A lone arginine amid a cluster of glutamates marks this site on the molybdopterin synthase sulfur carrier subunit from Cyanobacteriota. It sits on a helix that a proline-rich loop joins to an exposed strand.

Target sequence: MSNSSITITVKLFAAFSEAYGVSELTLELPPETPVSEVLERSIAQYPQLEQWRDRTRFGVNLEFVSPDTILTDGDEVVLIPPVSGG

Starting nanobody: EVQLVESGGGVVQPGRSLRLSCAASGFALRLSGMHWVRQAPGKGLEWIGNIYISGHTAYNPSLKSLVTISRDDSTNTLYLQMNSLRAEDTAIYYCAKEEIVAIGIIIRYYLGYWGKGTLVTVSS

Predicted structure:
Amino acid sequence: MSNSSITITVKLFAAFSEAYGVSELTLELPPETPVSEVLERSIAQYPQLEQWRDRTRFGVNLEFVSPDTILTDGDEVVLIPPVSGG
Amino acid sequence: EVQLVESGGGVVQPGRSLRLSCAASGFALRLSGMHWVRQAPGKGLEWIGNIYISGHTAYNPSLKSLVTISRDDSTNTLYLQMNSLRAEDTAIYYCAKEEIVAIGIIIRYYLGYWGKGTLVTVSS
């Protein structure tokens, strides 16, 4: 196998933590996964989160990042929903 | 039930292009990570690439210039375009679907459903 997975931590707030029932996840993902994939996987599992797709910001290791930012093993991801919207 | 059926394989001459199809049923293709993997005679599995739910793609660096993965959500079909085929590209080509396993707060994935494969033979 020339492919290996990465493992990341996801911090969840507001609608995301409510949907999952926890405030933190450990996710195994394929290599070269963009941070936006974390949101898309959440929506695939909990379709009600779709309403937040365009209003969610991404944090990786305490910095705001673009959705196309590639994750590396050990990264800490935060899905940052709008506070008042939800 | 989840089913994946690959097609489009056959005998092709070196230097030609070929597009493989993977017809999916039992789930919406766009809501799952999907992969192409191949196995040459007498070799282990070789990962070709994947398409993420977001639509981004990633490829095996050794194949990146030669392959393209796409999907058609309206027909629930995954594609692998292969260009400039070489004898070493002779293999059985599989599409595979990611599956999620949750153990408490730990979420892992594996390739849980595979098609039967389609044979591509590159021969002069």
């Amino acid at each position: 196998m020339s492919n290996s997975s990465i493992t990341i931590t996801v911090k969840l707030f507001a609608a995301f933590s409510e949907a999952y029932g926890v405030s933190e996840l450990t996710l195994e993902l394929p290599p070269e996964t963009p941070v936006s994939e974390v949101l898309e996987r959440s929506i695939a599992q909990y379709p009600q989160l779709e309403q937040w797709r365009d209003r969610t910001r991404f944090g990786v290791n305490l910095e705001f990042v673009s959705p196309d930012t590639i994750l590396t093993d050990g990264d800490e991801v935060v899905l940052i929903p709008p506070v008042s919207g939800g | 039930e989840v089913q994946l059926v690959e097609s489009g394989g056959g005998v092709v001459q070196p230097g030609r292009s070929l597009r493989l199809s993977c017809a999916a049923s039992g789930f919406a293709l766009r809501l799952s990570g999907m992969h192409w993997v191949r196995q040459a005679p007498g070799k282990g599995l070789e990962w070709i690439g994947n398409i993420y739910i977001s639509g981004h793609t990633a490829y095996n660096p050794s194949l990146k210039s030669l392959v393209t993965i796409s999907r058609d959500d309206s027909t629930n079909t995954l594609y692998l375009q292969m260009n400039s085929l070489r004898a070493e590209d002779t293999a059985i080509y599989y599409c595979a679907k990611e599956e999620i396993v949750a153990i408490g707060i730990i979420i892992r994935y594996y390739l849980g459903y595979w098609g039967k494969g389609t044979l591509v033979t590159v021969s002069s």

The binder's CDR2 faces the loop and helix, while CDR3 runs along the strand. Numbering is sequential along each chain, not by an antibody scheme. All structures are computed, and every effect comes from comparing predicted interfaces rather than from measurement. Each design is built on the reference, the best design so far, which is initially the starting nanobody.

## Design 1: positions 53 and 54

CDR2 receives I to R at position 53 and S to M at position 54. I53 lies against target E37, E40 and R41, and S54 hydrogen-bonds to E37. The pair is expected to weaken binding. No reliable pose emerges, so the cause is unresolved and the reference stands.

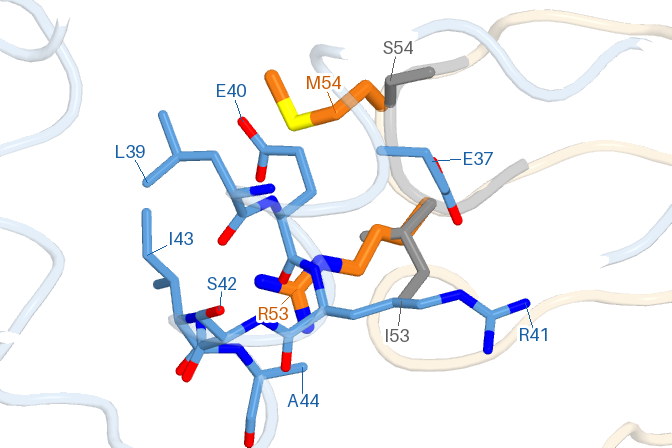
I to R at position 53 and S to M at position 54, overlaid on the earlier pose near target E37, E40 and R41, with old side chains gray, new ones orange and target residues blue. Dashes in these pictures mark polar contacts in a single prediction; some don't hold up in repeat predictions, and the text doesn't count them.

## Design 2: positions 53 and 56

I to N at position 53, facing the target helix, accompanies H to I at position 56, where histidine touches target P34 and hydrogen-bonds to D68. Swapped into the reference, the substitutions impair predicted binding. The pose is uncertain, though losing either nonpolar packing or the histidine's hydrogen bond could contribute.

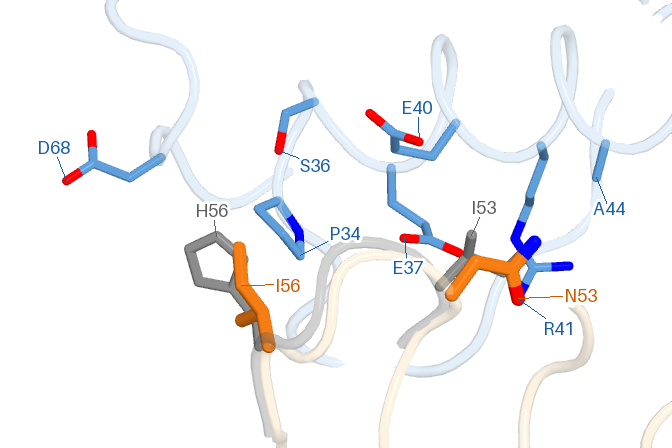
I to N at position 53 and H to I at position 56, with target P34, E37 and D68.

## Design 3: positions 52 and 109

This design combines Y to E at position 52 with Y to V at position 109. In CDR2, Y52 covers the target loop and hydrogen-bonds to its backbone at P31, E32 and T33. In CDR3, Y109 rests on target S5, E28, L29 and P30. In this model, the binder appears far worse at binding and cannot be placed reliably. Removing two rings while adding negative charge near glutamates is a plausible cause.

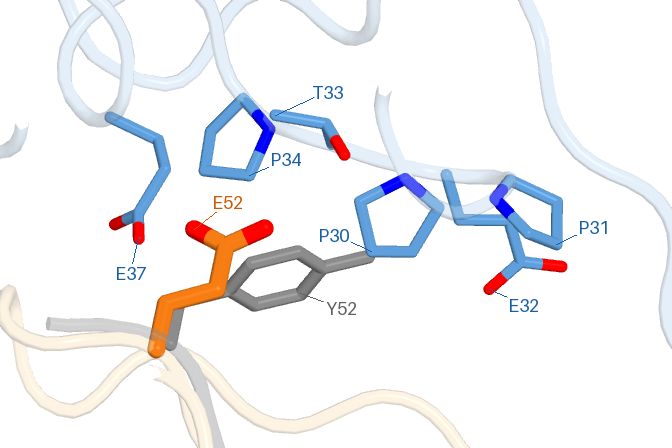
Y to E at position 52, overlaid on the earlier pose beside target P30 to P34 and E37.

## Design 4: positions 53 and 58

I to Y at position 53 comes with A to N at position 58. I53 contacts the target helix, and A58 touches target E32. The prediction renders the binder less sticky toward the target. Both replacements are larger, but without a dependable pose, crowding is only a guess.

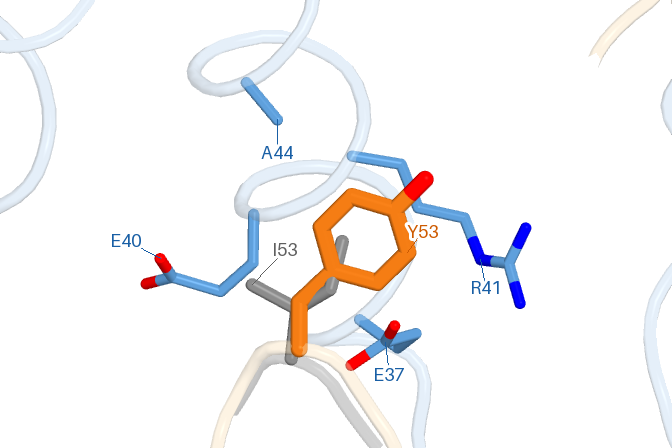
I to Y at position 53, with target E37, E40, R41 and A44.

## Design 5: positions 54 and 108

The substitutions are S to G at position 54 and R to Y at position 108. S54 hydrogen-bonds to target E37, and R108 in CDR3 forms a salt bridge with target E28. Predicted binding is about unchanged, and neither is retained. G54 keeps a backbone bond to E37, Y108 leans on E28, and binder I106 gains contact with target T26. The lost polar interactions may be dispensable, or offset by packing.

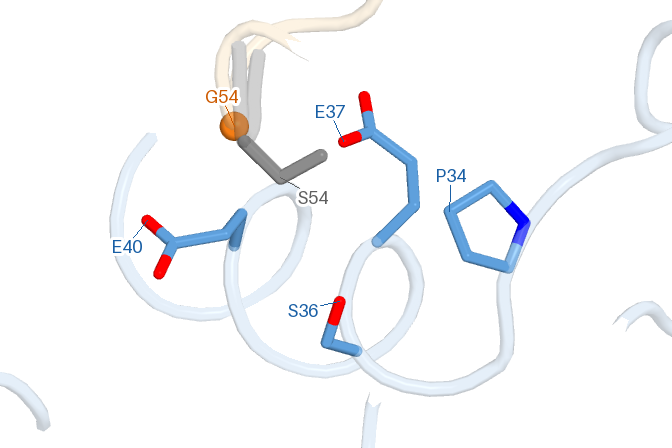
S to G at position 54, with target S36, E37 and E40.

## Design 6: positions 106 and 109

CDR3 takes I to V at position 106 and Y to H at position 109. I106 only grazes target T26, whereas Y109 spans target S5 and E28 to P30. Introducing both sharply lowers predicted affinity. No trustworthy pose results; the tyrosine's broader contact makes its loss the likelier cause, although it is not isolated here.

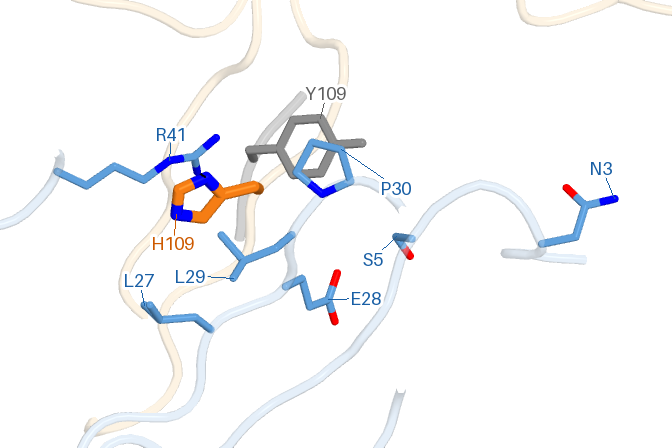
Y to H at position 109, with target S5 and L27 to P30.

## Design 7: position 52

Y to K at position 52 replaces the ring that lies on target P30, T33, P34 and E37 and bonds to the loop backbone. The substitution is expected to improve binding greatly, and this design becomes the reference. K52 contacts target T33 and E37 and hydrogen-bonds to the E32 backbone. Binder H56 also bonds to that backbone, and S54 settles against E37. A flexible, positive side chain probably suits these acidic surroundings.

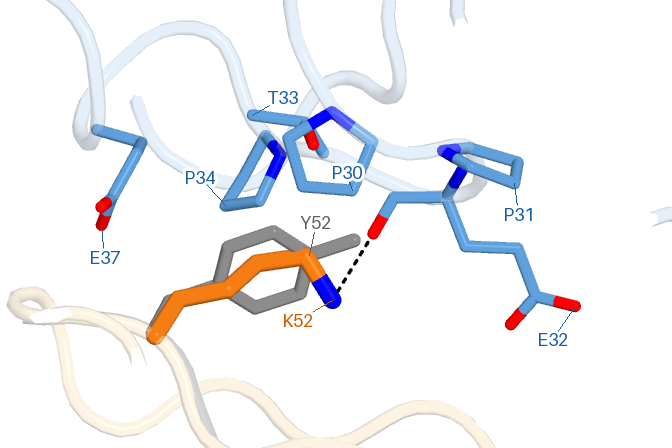
Y to K at position 52, with target E32, T33 and E37.

## Design 8: positions 105 and 109

I to Y at position 105 joins Y to K at position 109. I105 touches target V22 and L25 and pairs with the T26 backbone, while Y109 covers the strand's far end. Placed in the reference, the pair severely impairs modelled binding. The complex is too uncertain to show which substitution matters more.

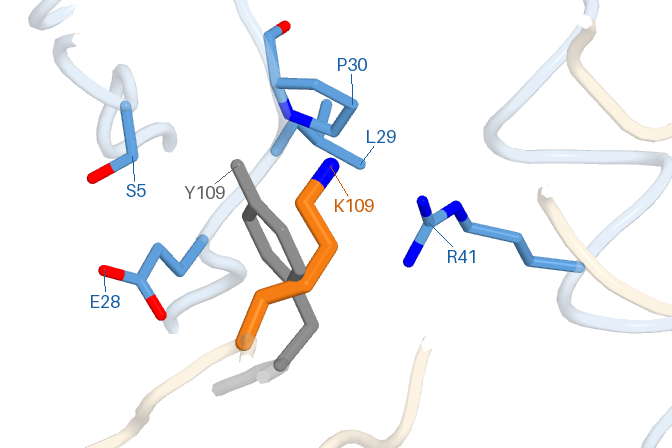
Y to K at position 109, overlaid on the earlier pose near target S5 and E28 to P30.

## Design 9: positions 54 and 98

S to D at position 54 is paired with E to A at position 98. S54 bonds to target E37, and E98 in CDR3 forms a salt bridge with target R41. The modelled binder appears much worse at binding, with no reliable pose. Aspartate may repel E37 and alanine cannot form the salt bridge, so either could be responsible.

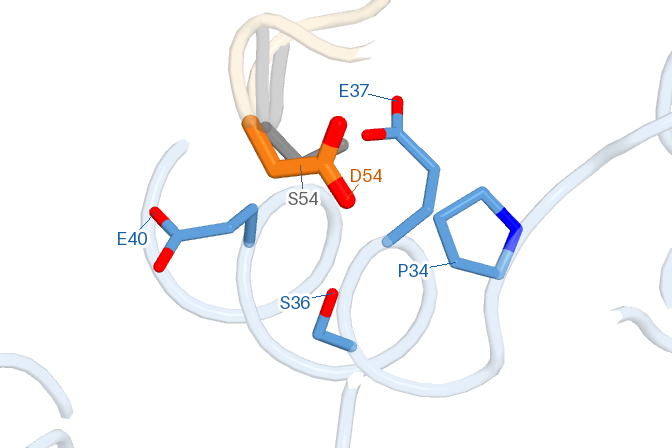
S to D at position 54, overlaid on the earlier pose near target E37 and E40.

## Design 10: positions 52 and 105

This design carries K to F at position 52 and I to P at position 105. K52 engages target E32, T33 and E37, and I105 touches target V22 and L25. The binder is predicted to become stickier, and both substitutions enter the reference. F52 spreads across target P30, E32, T33, P34 and E37, while binder H56 bonds to target D68 again. P105 gives up the side-chain contacts but preserves the backbone bond to target T26. Broader loop coverage may explain the gain, though neither substitution is tested alone.

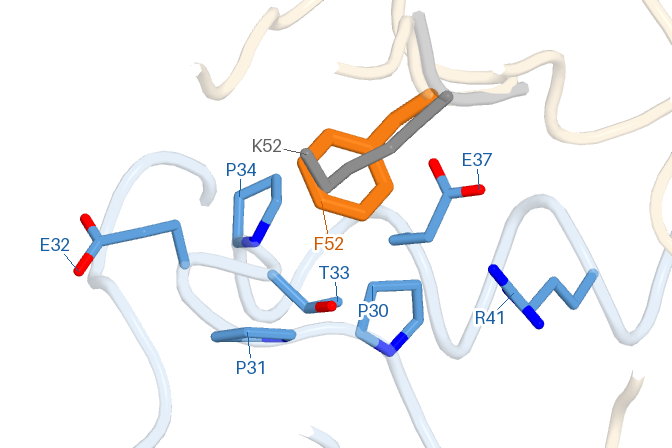
K to F at position 52, with target P30 to P34 and E37.

## Design 11: position 98

E to K at position 98 reverses the charge of the residue paired with target R41. Computed binding is strongly reduced. Although no dependable pose is available, the likely reason is that an attraction to R41 becomes a repulsion. Even on an acidic target, the nearest charge appears to matter most.

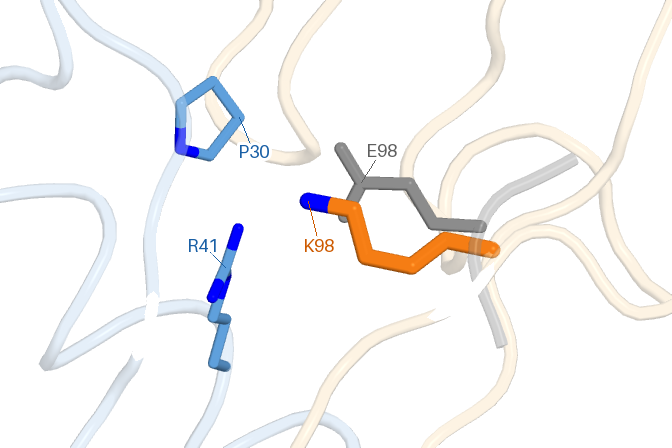
E to K at position 98, with target P30 and R41.

## Design 12: positions 52 and 54

F to Q at position 52 and S to N at position 54 replace the ring on the target loop and the hydroxyl bonded to target E37. Introducing them lowers predicted affinity. Q52 hydrogen-bonds to target T33 and R41, and N54 to target S36, but position 52 no longer covers P30 or P34. The new polar bonds may not repay the lost packing.

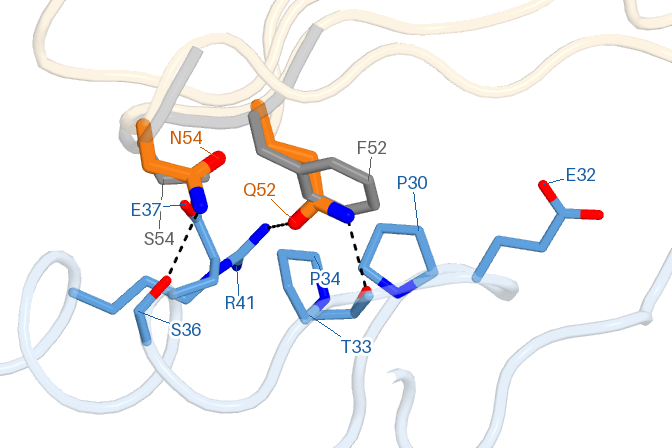
F to Q at position 52 and S to N at position 54, with target T33, S36, E37 and R41.

## Design 13: positions 58 and 106

A to L at position 58 accompanies I to R at position 106. A58 meets target E32, and I106 brushes target T26. The pair is expected to weaken binding substantially. Both new residues keep those contacts. Elsewhere, binder F52 loses target E32, Y109 loses target S5, and L31 gains target A44. These small shifts do not readily explain so large a drop.

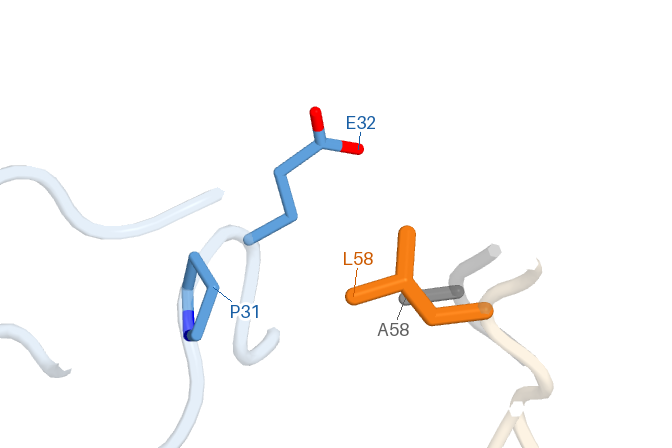
A to L at position 58, with target P31 and E32.

## Design 14: positions 54 and 56

S to V at position 54 and H to S at position 56 replace side chains that hydrogen-bond to target E37 and D68, respectively. Swapped into the reference, they boost predicted binding and are carried forward. V54 nestles against target S36, E37 and E40 and retains its backbone bond to E37, while S56 scarcely reaches target P34. Added packing on the helix plausibly outweighs the lost bonds, though either substitution may contribute.

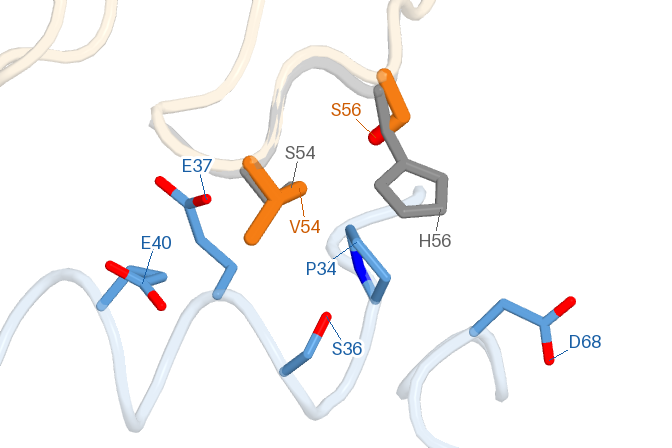
S to V at position 54 and H to S at position 56, with target P34, S36, E37, E40 and D68.

## Design 15: position 106

I to T at position 106 alters a residue in marginal contact with target T26. In this model, the binder appears no better or worse, so I106 stays. T106 sits more closely against T26, while binder Y109 loses target S5. The position seems to tolerate a small polar side chain.

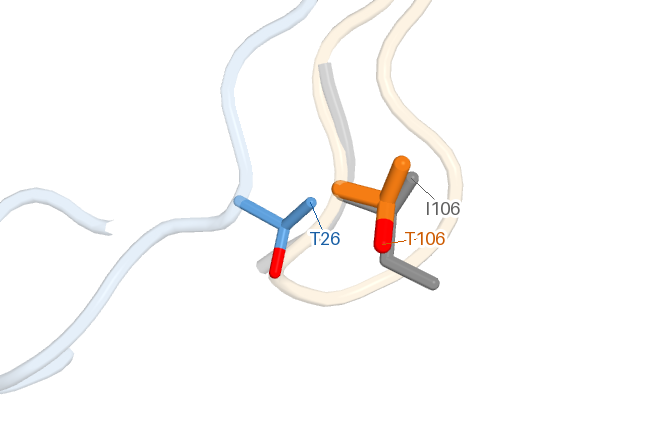
I to T at position 106, with target T26.

## Design 16: positions 54 and 105

V to K at position 54 comes with P to V at position 105. V54 fits against the target helix, and P105 bonds to the target T26 backbone. The computation renders the binder far less sticky. K54 touches only target E40 and loses the backbone bond to E37, whereas V105 recovers contact with target V22 and L25. Disruption at the helix is the more likely cause.

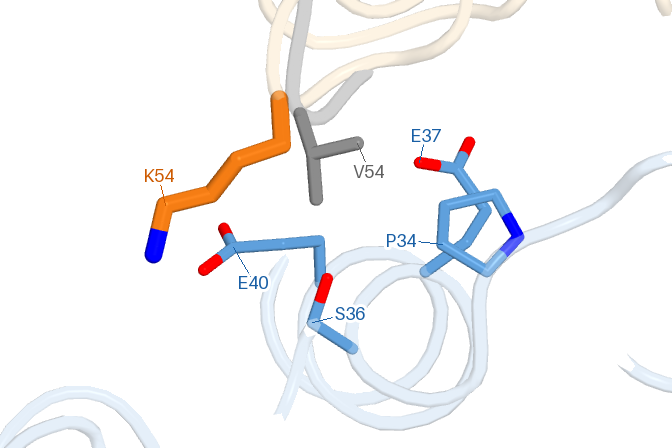
V to K at position 54, with target S36, E37 and E40.

## Design 17: position 109

Y to R at position 109 exchanges the ring lying over target S5, E28, L29 and P30. Predicted binding is reduced. R109 keeps the contacts with E28 to P30 and adds hydrogen bonds to target S5 and the S4 backbone, while binder L111 reaches target M1. The contacts alone do not explain the decline, but a rigid ring may fit this surface better.

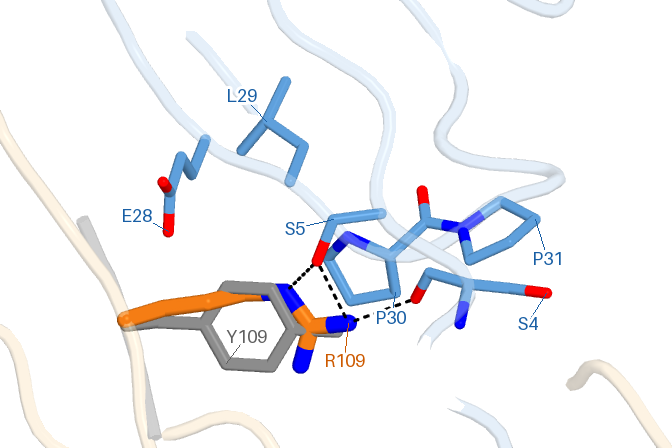
Y to R at position 109, with target S4, S5 and E28 to P30.

## Design 18: positions 52 and 107

F to Y at position 52 is combined with I to H at position 107. F52 covers the target loop; I107 lies on target L25 and L27 and pairs with the T26 and E28 backbone. Introducing both markedly lowers predicted affinity. Their contacts persist, Y52 adds bonds to the loop backbone, and H107 reaches target Y20, though binder Y109 loses target S5. Burying polar groups, particularly histidine against leucines, may cost more than the additions return.

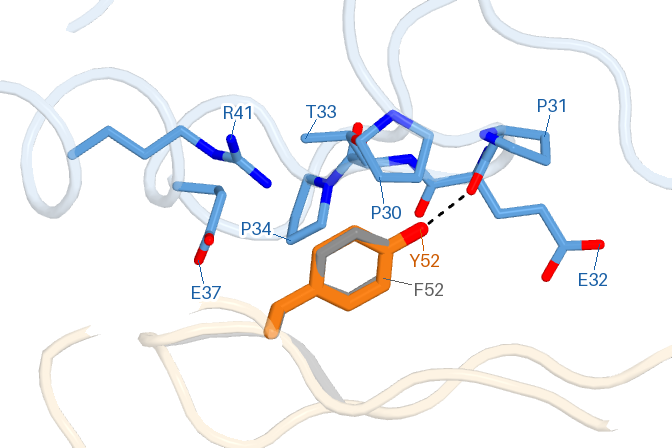
F to Y at position 52, with target P30 to P34 and E37.

## Design 19: position 109

Y to K at position 109, now alone, replaces the ring on target S5 and E28 to P30. It is expected to weaken binding greatly. No reliable pose is found, but the result fits a preference for tyrosine's broad, flat surface, which arginine may mimic better than lysine.

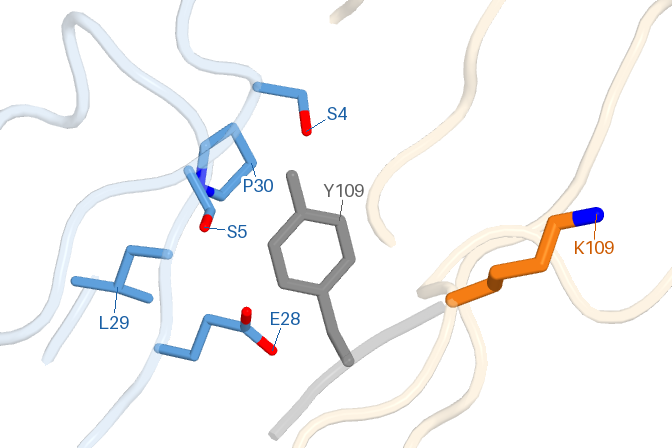
Y to K at position 109, overlaid on the earlier pose near target S4, S5 and E28 to P30.

## Final design and target preferences

Design 14 is the best overall: EVQLVESGGGVVQPGRSLRLSCAASGFALRLSGMHWVRQAPGKGLEWIGNIFIVGSTAYNPSLKSLVTISRDDSTNTLYLQMNSLRAEDTAIYYCAKEEIVAIGPIIRYYLGYWGKGTLVTVSS

It carries Y to F at position 52, S to V at position 54, H to S at position 56 and I to P at position 105. Its interface is modelled with confidence, and its predicted binding is far better than the starting nanobody's.

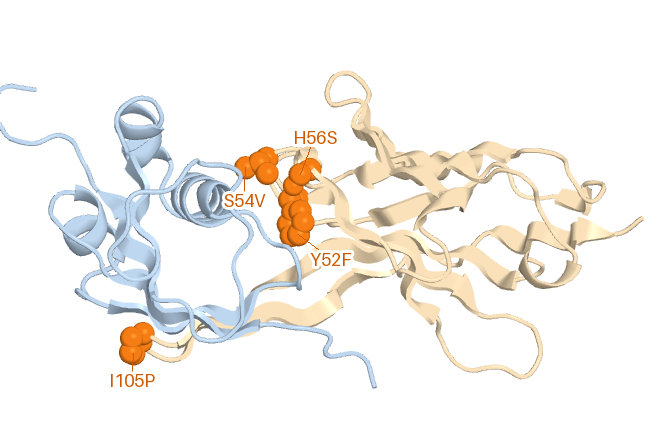
The final complex, with the target pale blue, the binder pale orange and side chains that differ from the start as orange spheres.

In CDR3, the predictions favor tyrosine at position 109 and an acidic residue at position 98, opposite target R41. Single substitutions support both. Binder positions 105 and 107 pair with the target strand through their backbones, with proline accommodated at 105 and nonpolar isoleucine apparently suited to 107.

In CDR2, the predictions favor phenylalanine at position 52 over the target loop, with lysine also well ahead of tyrosine. Against the helix, they favor branched nonpolar I53 and V54, whose backbones bond to target E37, and they leave position 58 small. Apart from the lysine result, these preferences rest on paired substitutions.

The models argue against lysine at position 98, replacing Y109 and, less certainly, either charge at position 54. They also discourage trading close packing for extra side-chain hydrogen bonds.